The target is bS6, a protein of the small subunit of the bacterial ribosome. Its site is a stretch of beta sheet, with hydrophobic side chains bordered by charged ones, together with a neighbouring loop.

Here is the target sequence: MKDFYYETMYILRADLTEEQVEQAIAKYQTLLTEAGAEVQDTQHRGKRRLAYLINKQREGIYVQINYTGDGSQIAPLERALRLSEEVLRFLTVKQEVRPPAPVAVEA

We start from this antibody Fv: VH: EVQLVQSGAEVKKPGSSVKVSCKASGGSFSRYLISWVRQAPGQGLEWMGVIVVGSGNTNYAQKFQGRVTITADESTSTAYMELSSLRSEDTAVYYCARSDIGRMSLYFDYWGQGTLVTVSS VL: NFMLTQPHSVSESPGKTVTISCTRSSGDIEDYLVQWYQQRPGSAPTTVIYEDDERPSGVPDRFSGSIDSSSNSASLTISGLKTEDEADYYCQSQDDDPFSAVFGGGTKLTVL

The two are predicted to dock like this:
Amino acid sequence: MKDFYYETMYILRADLTEEQVEQAIAKYQTLLTEAGAEVQDTQHRGKRRLAYLINKQREGIYVQINYTGDGSQIAPLERALRLSEEVLRFLTVKQEVRPPAPVAVEA
Amino acid sequence: EVQLVQSGAEVKKPGSSVKVSCKASGGSFSRYLISWVRQAPGQGLEWMGVIVVGSGNTNYAQKFQGRVTITADESTSTAYMELSSLRSEDTAVYYCARSDIGRMSLYFDYWGQGTLVTVSS
Amino acid sequence: NFMLTQPHSVSESPGKTVTISCTRSSGDIEDYLVQWYQQRPGSAPTTVIYEDDERPSGVPDRFSGSIDSSSNSASLTISGLKTEDEADYYCQSQDDDPFSAVFGGGTKLTVL
């Protein structure tokens, strides 16, 4: 019945171009919306140092995506992240559903 | 502001178990990584393990594998650490400590007040 | 699978500068982020440096962190020492396992 609030953090290779980063972000947003999720926010958190070396990378580009869904969206998202060569790590957590906030509907 | 409040001191006999609680307030508990760190009298800090609250996944230090169990109850915003087969060298102050999933690493930015567990025969 | 070695104690006079080292036994220290914690007697630890050289809000800029790859060590430097800086200091890092932590043995700082 009720949607749940999810957050997925994923870390992209630091050697991606800005265009490749934008393409990756758009890919995972689209995958979520096509699976029936509502994307609430996507944050490009910038290049950060990794806590340890992953695939010879010392840095990664952190992206946070917050979305609501019934949970059926998680498996396909994480499969896509796991199979992607540009993704170093990812983690999904489940949170309480937050009340909707007013947002601009149209410009 | 995040706060971590732990259960009170305990006195235990060798061979028994202890379960210490850590109640979180402030912030979103499902985003927490809750680690347990102990400190024997006059000694240093020793990491025991962690739970990712929002996924339930755990990781334990090798020294404690098989004796420690870390759990979390999101409905009460409380994490627990249970240590079994207690010995006198398990006498220590036990701390819970938080990391936020946003860094995807263990950086302990908030700590509980500590719980003294005394194991005496 | 690795150790972080710190001196047992260091001491220095108020107003001076002290450096506390943290040497990693295996793996290159530059490949693993280092945190530093301060613990005053009877209190829980608090963070003074994270991610090698970053300060949390509220930590004075006289606290700084650095990495020396040639000695495979991290350092916490405290300039302009104050008597309130007297505490135990711990470094912390990890290996390649997700979400793991190892603490150094701790250093007691005495301000004379």
């Amino acid at each position: 019945m009720k949607d749940f609030y999810y957050e997925t953090m994923y870390i992209l290779r630091a050697d991606l171009t800005e265009e490749q980063v934008e393409q990756a972000i758009a890919k995972y947003q689209t995958l979520l919306t096509e699976a029936g999720a509502e994307v609430q926010d996507t944050q490009h958190r910038g290049k950060r140092r990794l806590a340890y070396l992953i695939n010879k990378q010392r840095e990664g580009i952190y992206v946070q995506i917050n979305y609501t869904g019934d949970g059926s969206q998680i498996a396909p998202l994480e499969r896509a992240l796991r199979l992607s060569e540009e993704v170093l790590r990812f983690l999904t957590v489940k949170q309480e559903v937050r009340p909707p906030a007013p947002v601009a509907v149209e410009a | 502001e995040v706060q971590l409040v732990q259960s009170g001191a305990e006195v235990k006999k060798p061979g028994s178990s202890v379960k210490v609680s850590c109640k979180a307030s402030g912030g979103s508990f499902s985003r927490y990584l809750i680690s347990w760190v102990r400190q024997a009298p006059g000694q240093g800090l020793e990491w025991m393990g962690v739970i990712v609250v929002g996924s339930g996944n755990t990781n334990y230090a090798q020294k404690f594998q098989g004796r420690v169990t870390i759990t979390a109850d999101e409905s009460t915003s409380t994490a627990y650490m249970e240590l079994s087969s207690l010995r006198s060298e398990d006498t220590a102050v036990y701390y819970c400590a938080r990391s936020d999933i946003g860094r995807m690493s263990l950086y302990f930015d908030y700590w509980g007040q500590g719980t003294l567990v005394t194991v005496s025969s | 699978n690795f150790m972080l070695t710190q001196p047992h104690s260091v001491s220095e006079s108020p107003g001076k500068t002290v450096t506390i080292s943290c040497t990693r036994s295996s793996g290159d220290i530059e490949d693993y982020l280092v945190q530093w914690y301060q613990q005053r007697p009877g209190s829980a630890p608090t963070t003074v440096i994270y991610e090698d050289d970053e300060r949390p809000s509220g930590v004075p800029d006289r606290f700084s962190g650095s990495i020396d790859s040639s000695s495979n060590s991290a350092s916490l430097t405290i300039s302009g020492l104050k008597t309130e800086d007297e505490a135990d200091y711990y470094c912390q890092s990890q290996d390649d396992d997700p979400f793991s932590a190892v603490f150094g043995g701790g250093t007691k700082l005495t301000v004379l």

Numbering is sequential along each chain. Antibody residues are marked VH or VL, and unmarked residues belong to the target. All the structures and shifts in binding we discuss come from computation rather than experiment. Each variant is compared with the baseline, the best design so far.

We begin with VH Gly102→Ala and VL Asp96→Thr. The glycine grazes Met9, Arg48 and Tyr62, while the aspartate rests against Tyr52. This variant ranks far lower than the start, which we keep. It cannot be placed reliably on the target, so we cannot tell which change is responsible.

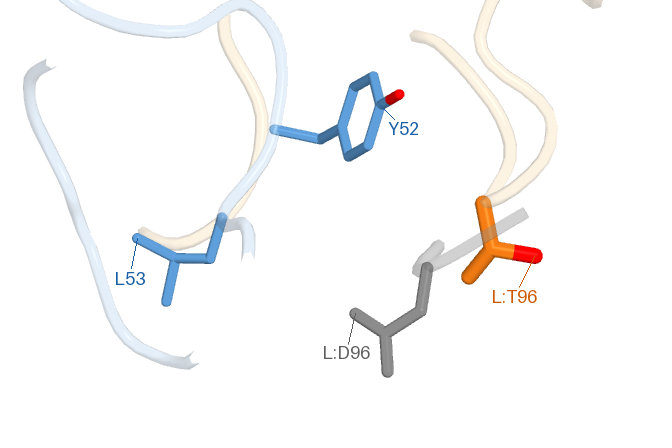
VL Asp96→Thr beside Tyr52 and Leu53, with the old side chain gray, the new one orange and target residues blue. Only one of the repeated predictions is pictured each time, with dashes for its possible hydrogen bonds; the text goes by what most predictions agree on, which may be fewer bonds.

Next come VL Asp31→Ser and VL Phe99→Glu. The aspartate forms a salt bridge with Arg58 and meets Leu53 through packing and a backbone hydrogen bond, while the phenylalanine lies against Leu91. The pair scores far below the baseline, with no dependable pose. Removing a charge partner and bringing a carboxylate to a hydrophobic patch could both be costly.

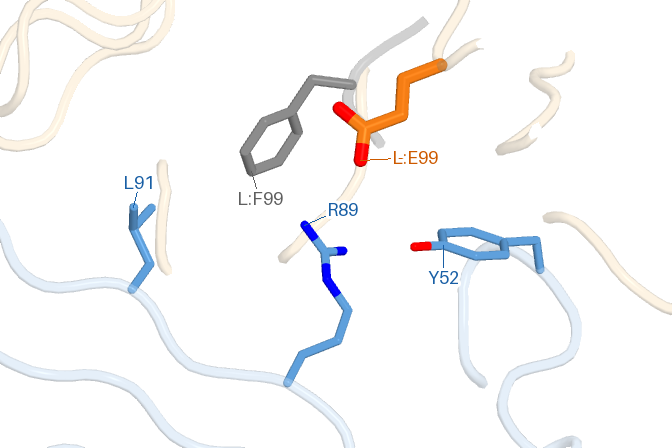
VL Phe99→Glu, laid onto the earlier design's pose, near Tyr52, Arg89 and Leu91.

Now take VH Val52→Arg, VH Arg103→Gln and VL Asp96→Ser. The valine contacts Leu91, the arginine sits near the similarly charged Arg48, and the aspartate touches Tyr52. This ranks far lower, and its placement is uncertain. Any relief of repulsion may be outweighed by putting a charge against Leu91 or disturbing the Tyr52 contact.

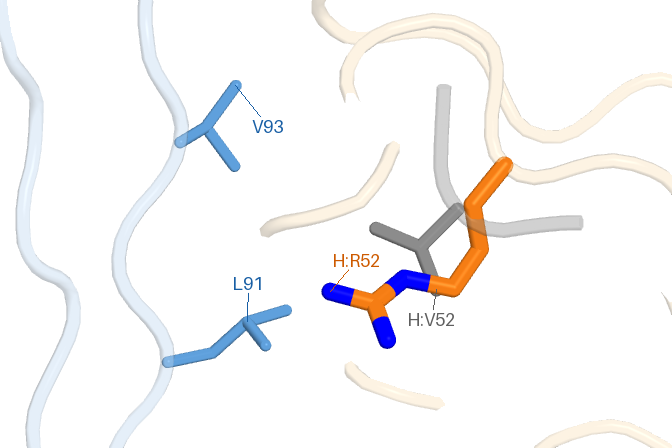
VH Val52→Arg with Leu91 and Val93.

Consider VH Ile101→Val with VL Pro98→Phe. The isoleucine packs against Leu91 and Val93, whereas the proline only brushes Tyr52 and Arg89. The variant ranks higher, and both changes enter the baseline. The valine keeps Leu91 but gives up Val93, and the phenylalanine lies against Arg89. Elsewhere, VH Glu74 meets the like-charged Glu96, and VH Met104 loses a backbone hydrogen bond to Arg89. An aromatic ring against arginine plausibly helps, though neither change is tested alone.

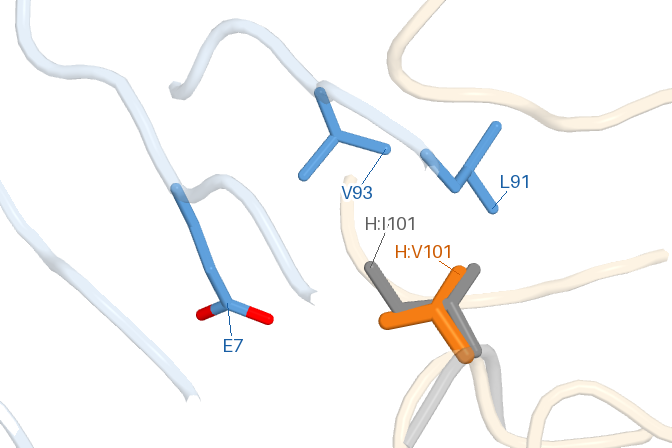
VH Ile101→Val with Glu7, Leu91 and Val93.

On that baseline we try VH Val52→Trp and VH Met104→Ile. The valine started out against Leu91, and the methionine nestles among Met9, Ile11, Tyr62, Arg89, Phe90 and Leu91. The result scores far below, without a trustworthy pose. Isoleucine, branched near its backbone, may fit this pocket poorly, and tryptophan may crowd its neighbours.

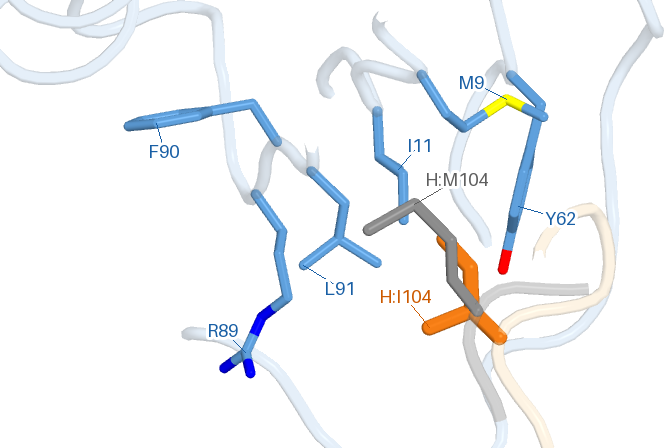
VH Met104→Ile among Met9, Ile11, Tyr62, Arg89, Phe90 and Leu91.

What about VH Ser55→Tyr and VL Asp95→Phe? The serine skims Thr92 and Val93, and the aspartate skims Tyr52. Together they rank far lower. Neither ring makes more than glancing contact, and VH Ser30 even gains a hydrogen bond to Gln95, so the contacts leave the drop unexplained.

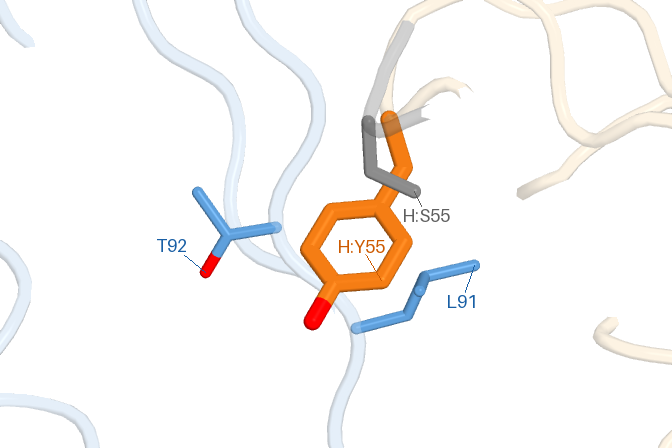
VH Ser55→Tyr near Leu91 and Thr92.

The next variant combines VH Ser30→Gly, VL Tyr32→His and VL Glu51→Asp. The serine contacts Gln95, the tyrosine contacts Tyr52, and the glutamate just reaches Arg48 and Arg49. It scores about level with the baseline, which stays. Histidine preserves the Tyr52 packing while the other two positions loosen their contacts, suggesting that those contribute little here.

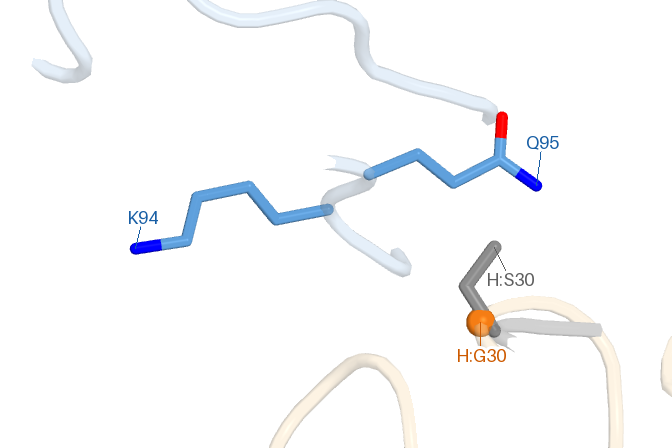
VH Ser30→Gly beside Lys94 and Gln95.

We turn to VH Gly54→Glu, VH Arg103→Phe and VH Met104→Ile. The glycine pairs backbone to backbone with Lys94, the arginine lies near Arg48, and the methionine occupies its pocket. This ranks far lower and yields no reliable complex. Isoleucine is again a suspect, though a side chain in place of glycine could also upset the backbone pairing.

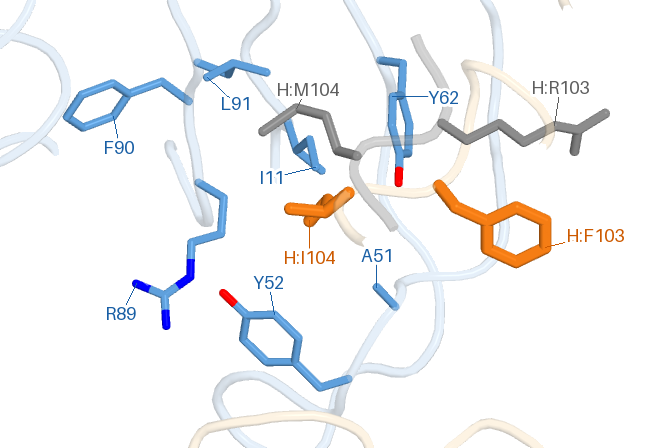
VH Met104→Ile and VH Arg103→Phe, with target residues including Ile11, Tyr62, Arg89 and Leu91.

Now VH Arg103→Phe, near Arg48, comes with VL Leu33→Val. The leucine covers Arg49, Leu50 and Ala51, and its backbone hydrogen-bonds to that of Ala51. The variant scores below the baseline. Phenylalanine packs against Arg48, and valine keeps the backbone bond but loses Leu50. The shorter side chain may cover the loop less well.

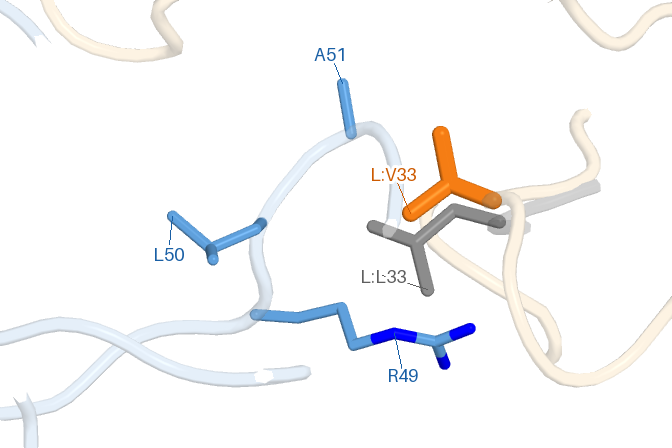
VL Leu33→Val against Arg49, Leu50 and Ala51.

Along the same loop, we try VL Glu30→Asp, VL Leu33→Trp and VL Asp96→Lys. The glutamate packs and forms a salt bridge with Arg58, the leucine spans Arg49 to Ala51, and the aspartate now only grazes Tyr52. The combination ranks far lower. Yet the salt bridge and loop coverage survive, tryptophan adds a hydrogen bond to the Leu50 backbone, and lysine still grazes Tyr52. The contacts offer no clear cause, though added positive charge may suit this arginine-rich site poorly.

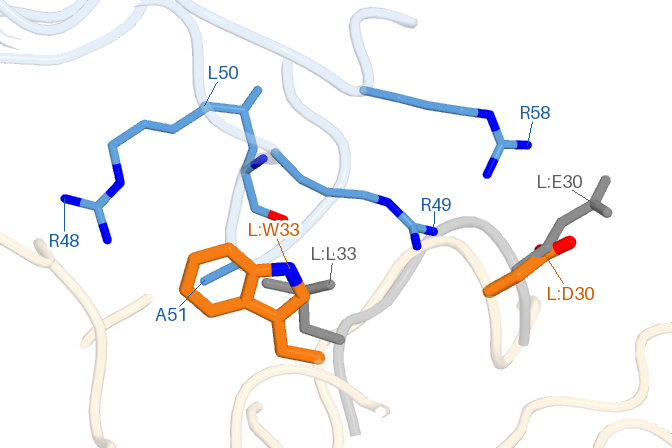
VL Leu33→Trp and VL Glu30→Asp with Arg48, Arg49, Leu50, Ala51 and Arg58.

Next are VH Arg31→Tyr, VH Ser55→Arg and VL Leu33→Val. The arginine pairs with Glu7 while lying near Arg45, the serine skims Thr92 and Val93, and the leucine covers the loop. This scores far below the baseline. Tyrosine hydrogen-bonds to Glu7 and Asn66, and the new arginine engages Glu78 and the Thr92 backbone. Those gains may not repay the lost Glu7 salt bridge and Leu50 packing.

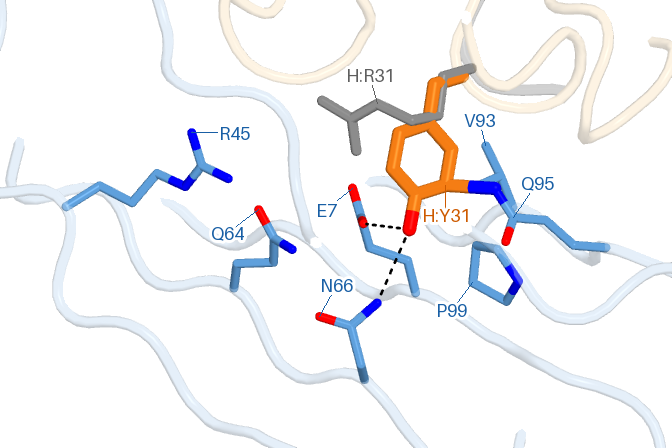
VH Arg31→Tyr, with target residues including Glu7, Arg45, Asn66, Val93 and Gln95.

Take VH Ser55→Asn, VH Met104→Phe and VH Ser105→Tyr. The first serine lightly touches Thr92 and Val93, the methionine sits in the pocket, and the second serine brushes Ala51. The variant scores above the baseline, and all three changes carry forward. Asparagine hydrogen-bonds to the Thr92 backbone, phenylalanine keeps all the methionine's packing partners, and tyrosine settles against Ala51. VH Val101 also gains Met9, while VL Asp31 loses its backbone bond to Leu53. A flat hydrophobic ring may fill the pocket better, but we cannot apportion the credit.

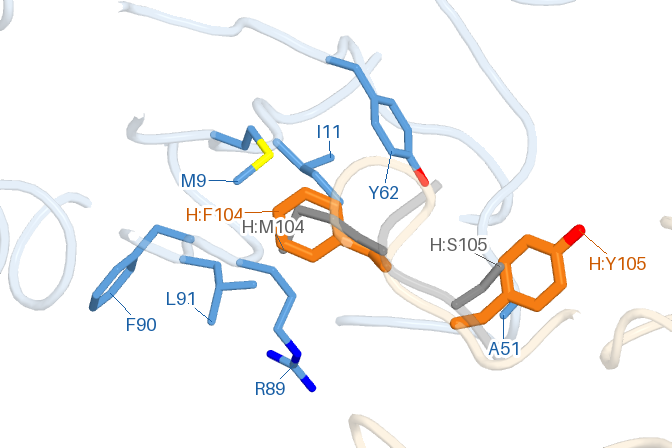
VH Met104→Phe and VH Ser105→Tyr, with target residues including Met9, Ile11, Ala51, Tyr62 and Phe90.

From here we try VH Gly102→Tyr, VL Tyr50→Leu and VL Asp95→Tyr. The glycine grazes Met9, Arg48 and Tyr62, the framework tyrosine has no consistent target contact, and the aspartate skims Tyr52. The ranking is essentially unchanged, so the baseline stands. VH Tyr102 reaches Arg45, while the other two new residues gain nothing. There seems to be room here, with little reward for filling it.

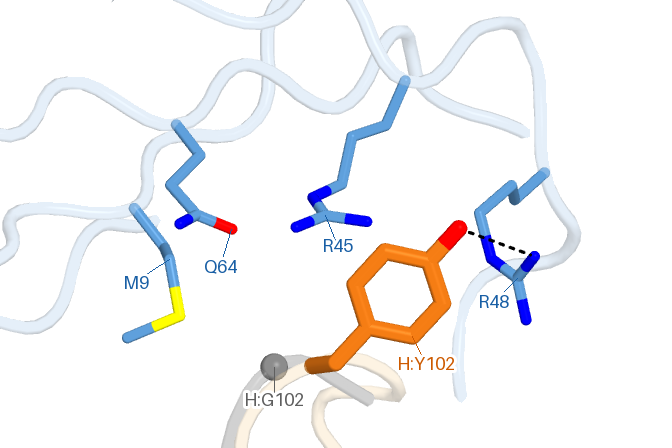
VH Gly102→Tyr with Met9, Arg45, Arg48 and Gln64.

Now consider VH Val101→Leu, VH Phe104→Tyr and VL Glu51→Tyr. The valine contacts Met9 and Leu91, the phenylalanine fills the pocket, and the glutamate just reaches Arg49. This variant ranks far lower, and no pose can be trusted. Burying a hydroxyl in a largely hydrophobic pocket is one plausible cost, and crowding by leucine is another.

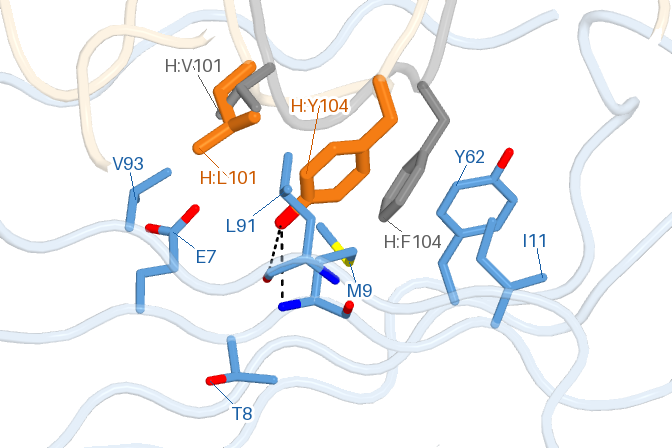
VH Phe104→Tyr and VH Val101→Leu, with target residues including Met9, Ile11, Tyr62, Leu91 and Val93.

Another pairing is VH Gly102→Ala with VH Arg103→Thr. Both old residues brush Tyr62, and the glycine also brushes Met9 and Arg48. It scores about the same and is not kept. The new contacts remain marginal. Since alanine is tolerated here, suspicion for our first variant's drop shifts toward VL Asp96→Thr, although the background differs.

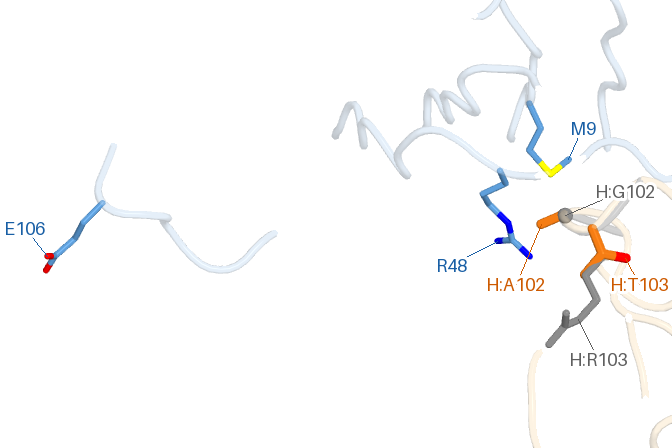
VH Gly102→Ala and VH Arg103→Thr with Met9, Arg48 and Glu106.

We move to VH Ser30→Asp and VL Asp31→Lys. The serine packs and hydrogen-bonds with Gln95, while the aspartate touches Leu53 and pairs with Arg58. The variant scores far below the baseline. The Gln95 contacts persist, and lysine keeps the Leu53 packing and restores the backbone bond, but its position no longer bridges to Arg58. Charge reversal there is the likely cost.

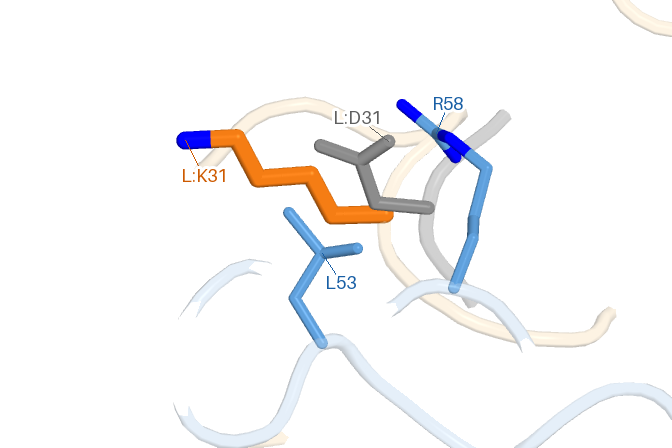
VL Asp31→Lys beside Leu53 and Arg58.

The best design therefore carries VH Ser55→Asn, VH Ile101→Val, VH Met104→Phe, VH Ser105→Tyr and VL Pro98→Phe. It ranks far higher than the start, and its interface is predicted with confidence.

Here is its sequence: VH: EVQLVQSGAEVKKPGSSVKVSCKASGGSFSRYLISWVRQAPGQGLEWMGVIVVGNGNTNYAQKFQGRVTITADESTSTAYMELSSLRSEDTAVYYCARSDVGRFYLYFDYWGQGTLVTVSS VL: NFMLTQPHSVSESPGKTVTISCTRSSGDIEDYLVQWYQQRPGSAPTTVIYEDDERPSGVPDRFSGSIDSSSNSASLTISGLKTEDEADYYCQSQDDDFFSAVFGGGTKLTVL

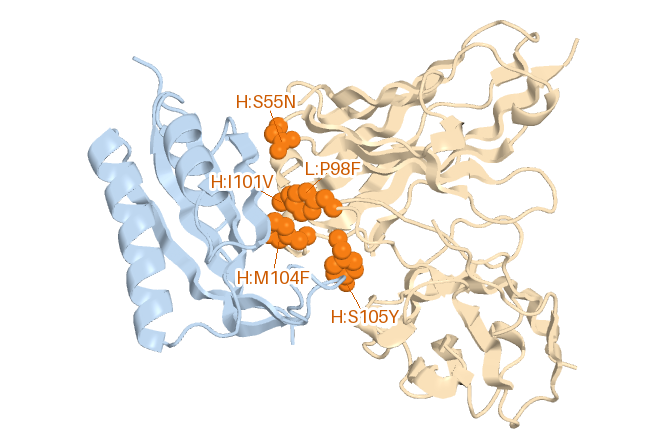
The whole final complex, with the target pale blue, the binder pale orange and side chains that differ from the start as orange spheres.

So what does bS6 want from a binder? On the sheet, the predictions favor hydrophobic packing: phenylalanine at VH 104 in the pocket around Met9, Ile11 and Tyr62, a compact valine at VH 101, and aromatic rings at VL 98 and VL 99 against Arg89 and Leu91. Alongside, they favor VH Gly54 and VH Asn55 hydrogen-bonding to the target's backbone, and a positive VH Arg31 facing Glu7.

At the loop, they favor acidic side chains at VL 30 and VL 31 for Arg58 and at VL 52 for Arg49. Leucine at VL 33 and tyrosine at VH 105 cover Ala51, while a ring at VL 32 and aspartate at VL 96 meet Tyr52. VH 102 appears more permissive.

Because the changes always come in groups, the cautions are inferences. The predictions argue against isoleucine or tyrosine in the pocket, charges against Leu91, replacing VL Leu33, and giving up the aspartates at VL 31 and VL 96. Extra hydrogen bonds alone are no assurance of stronger predicted binding.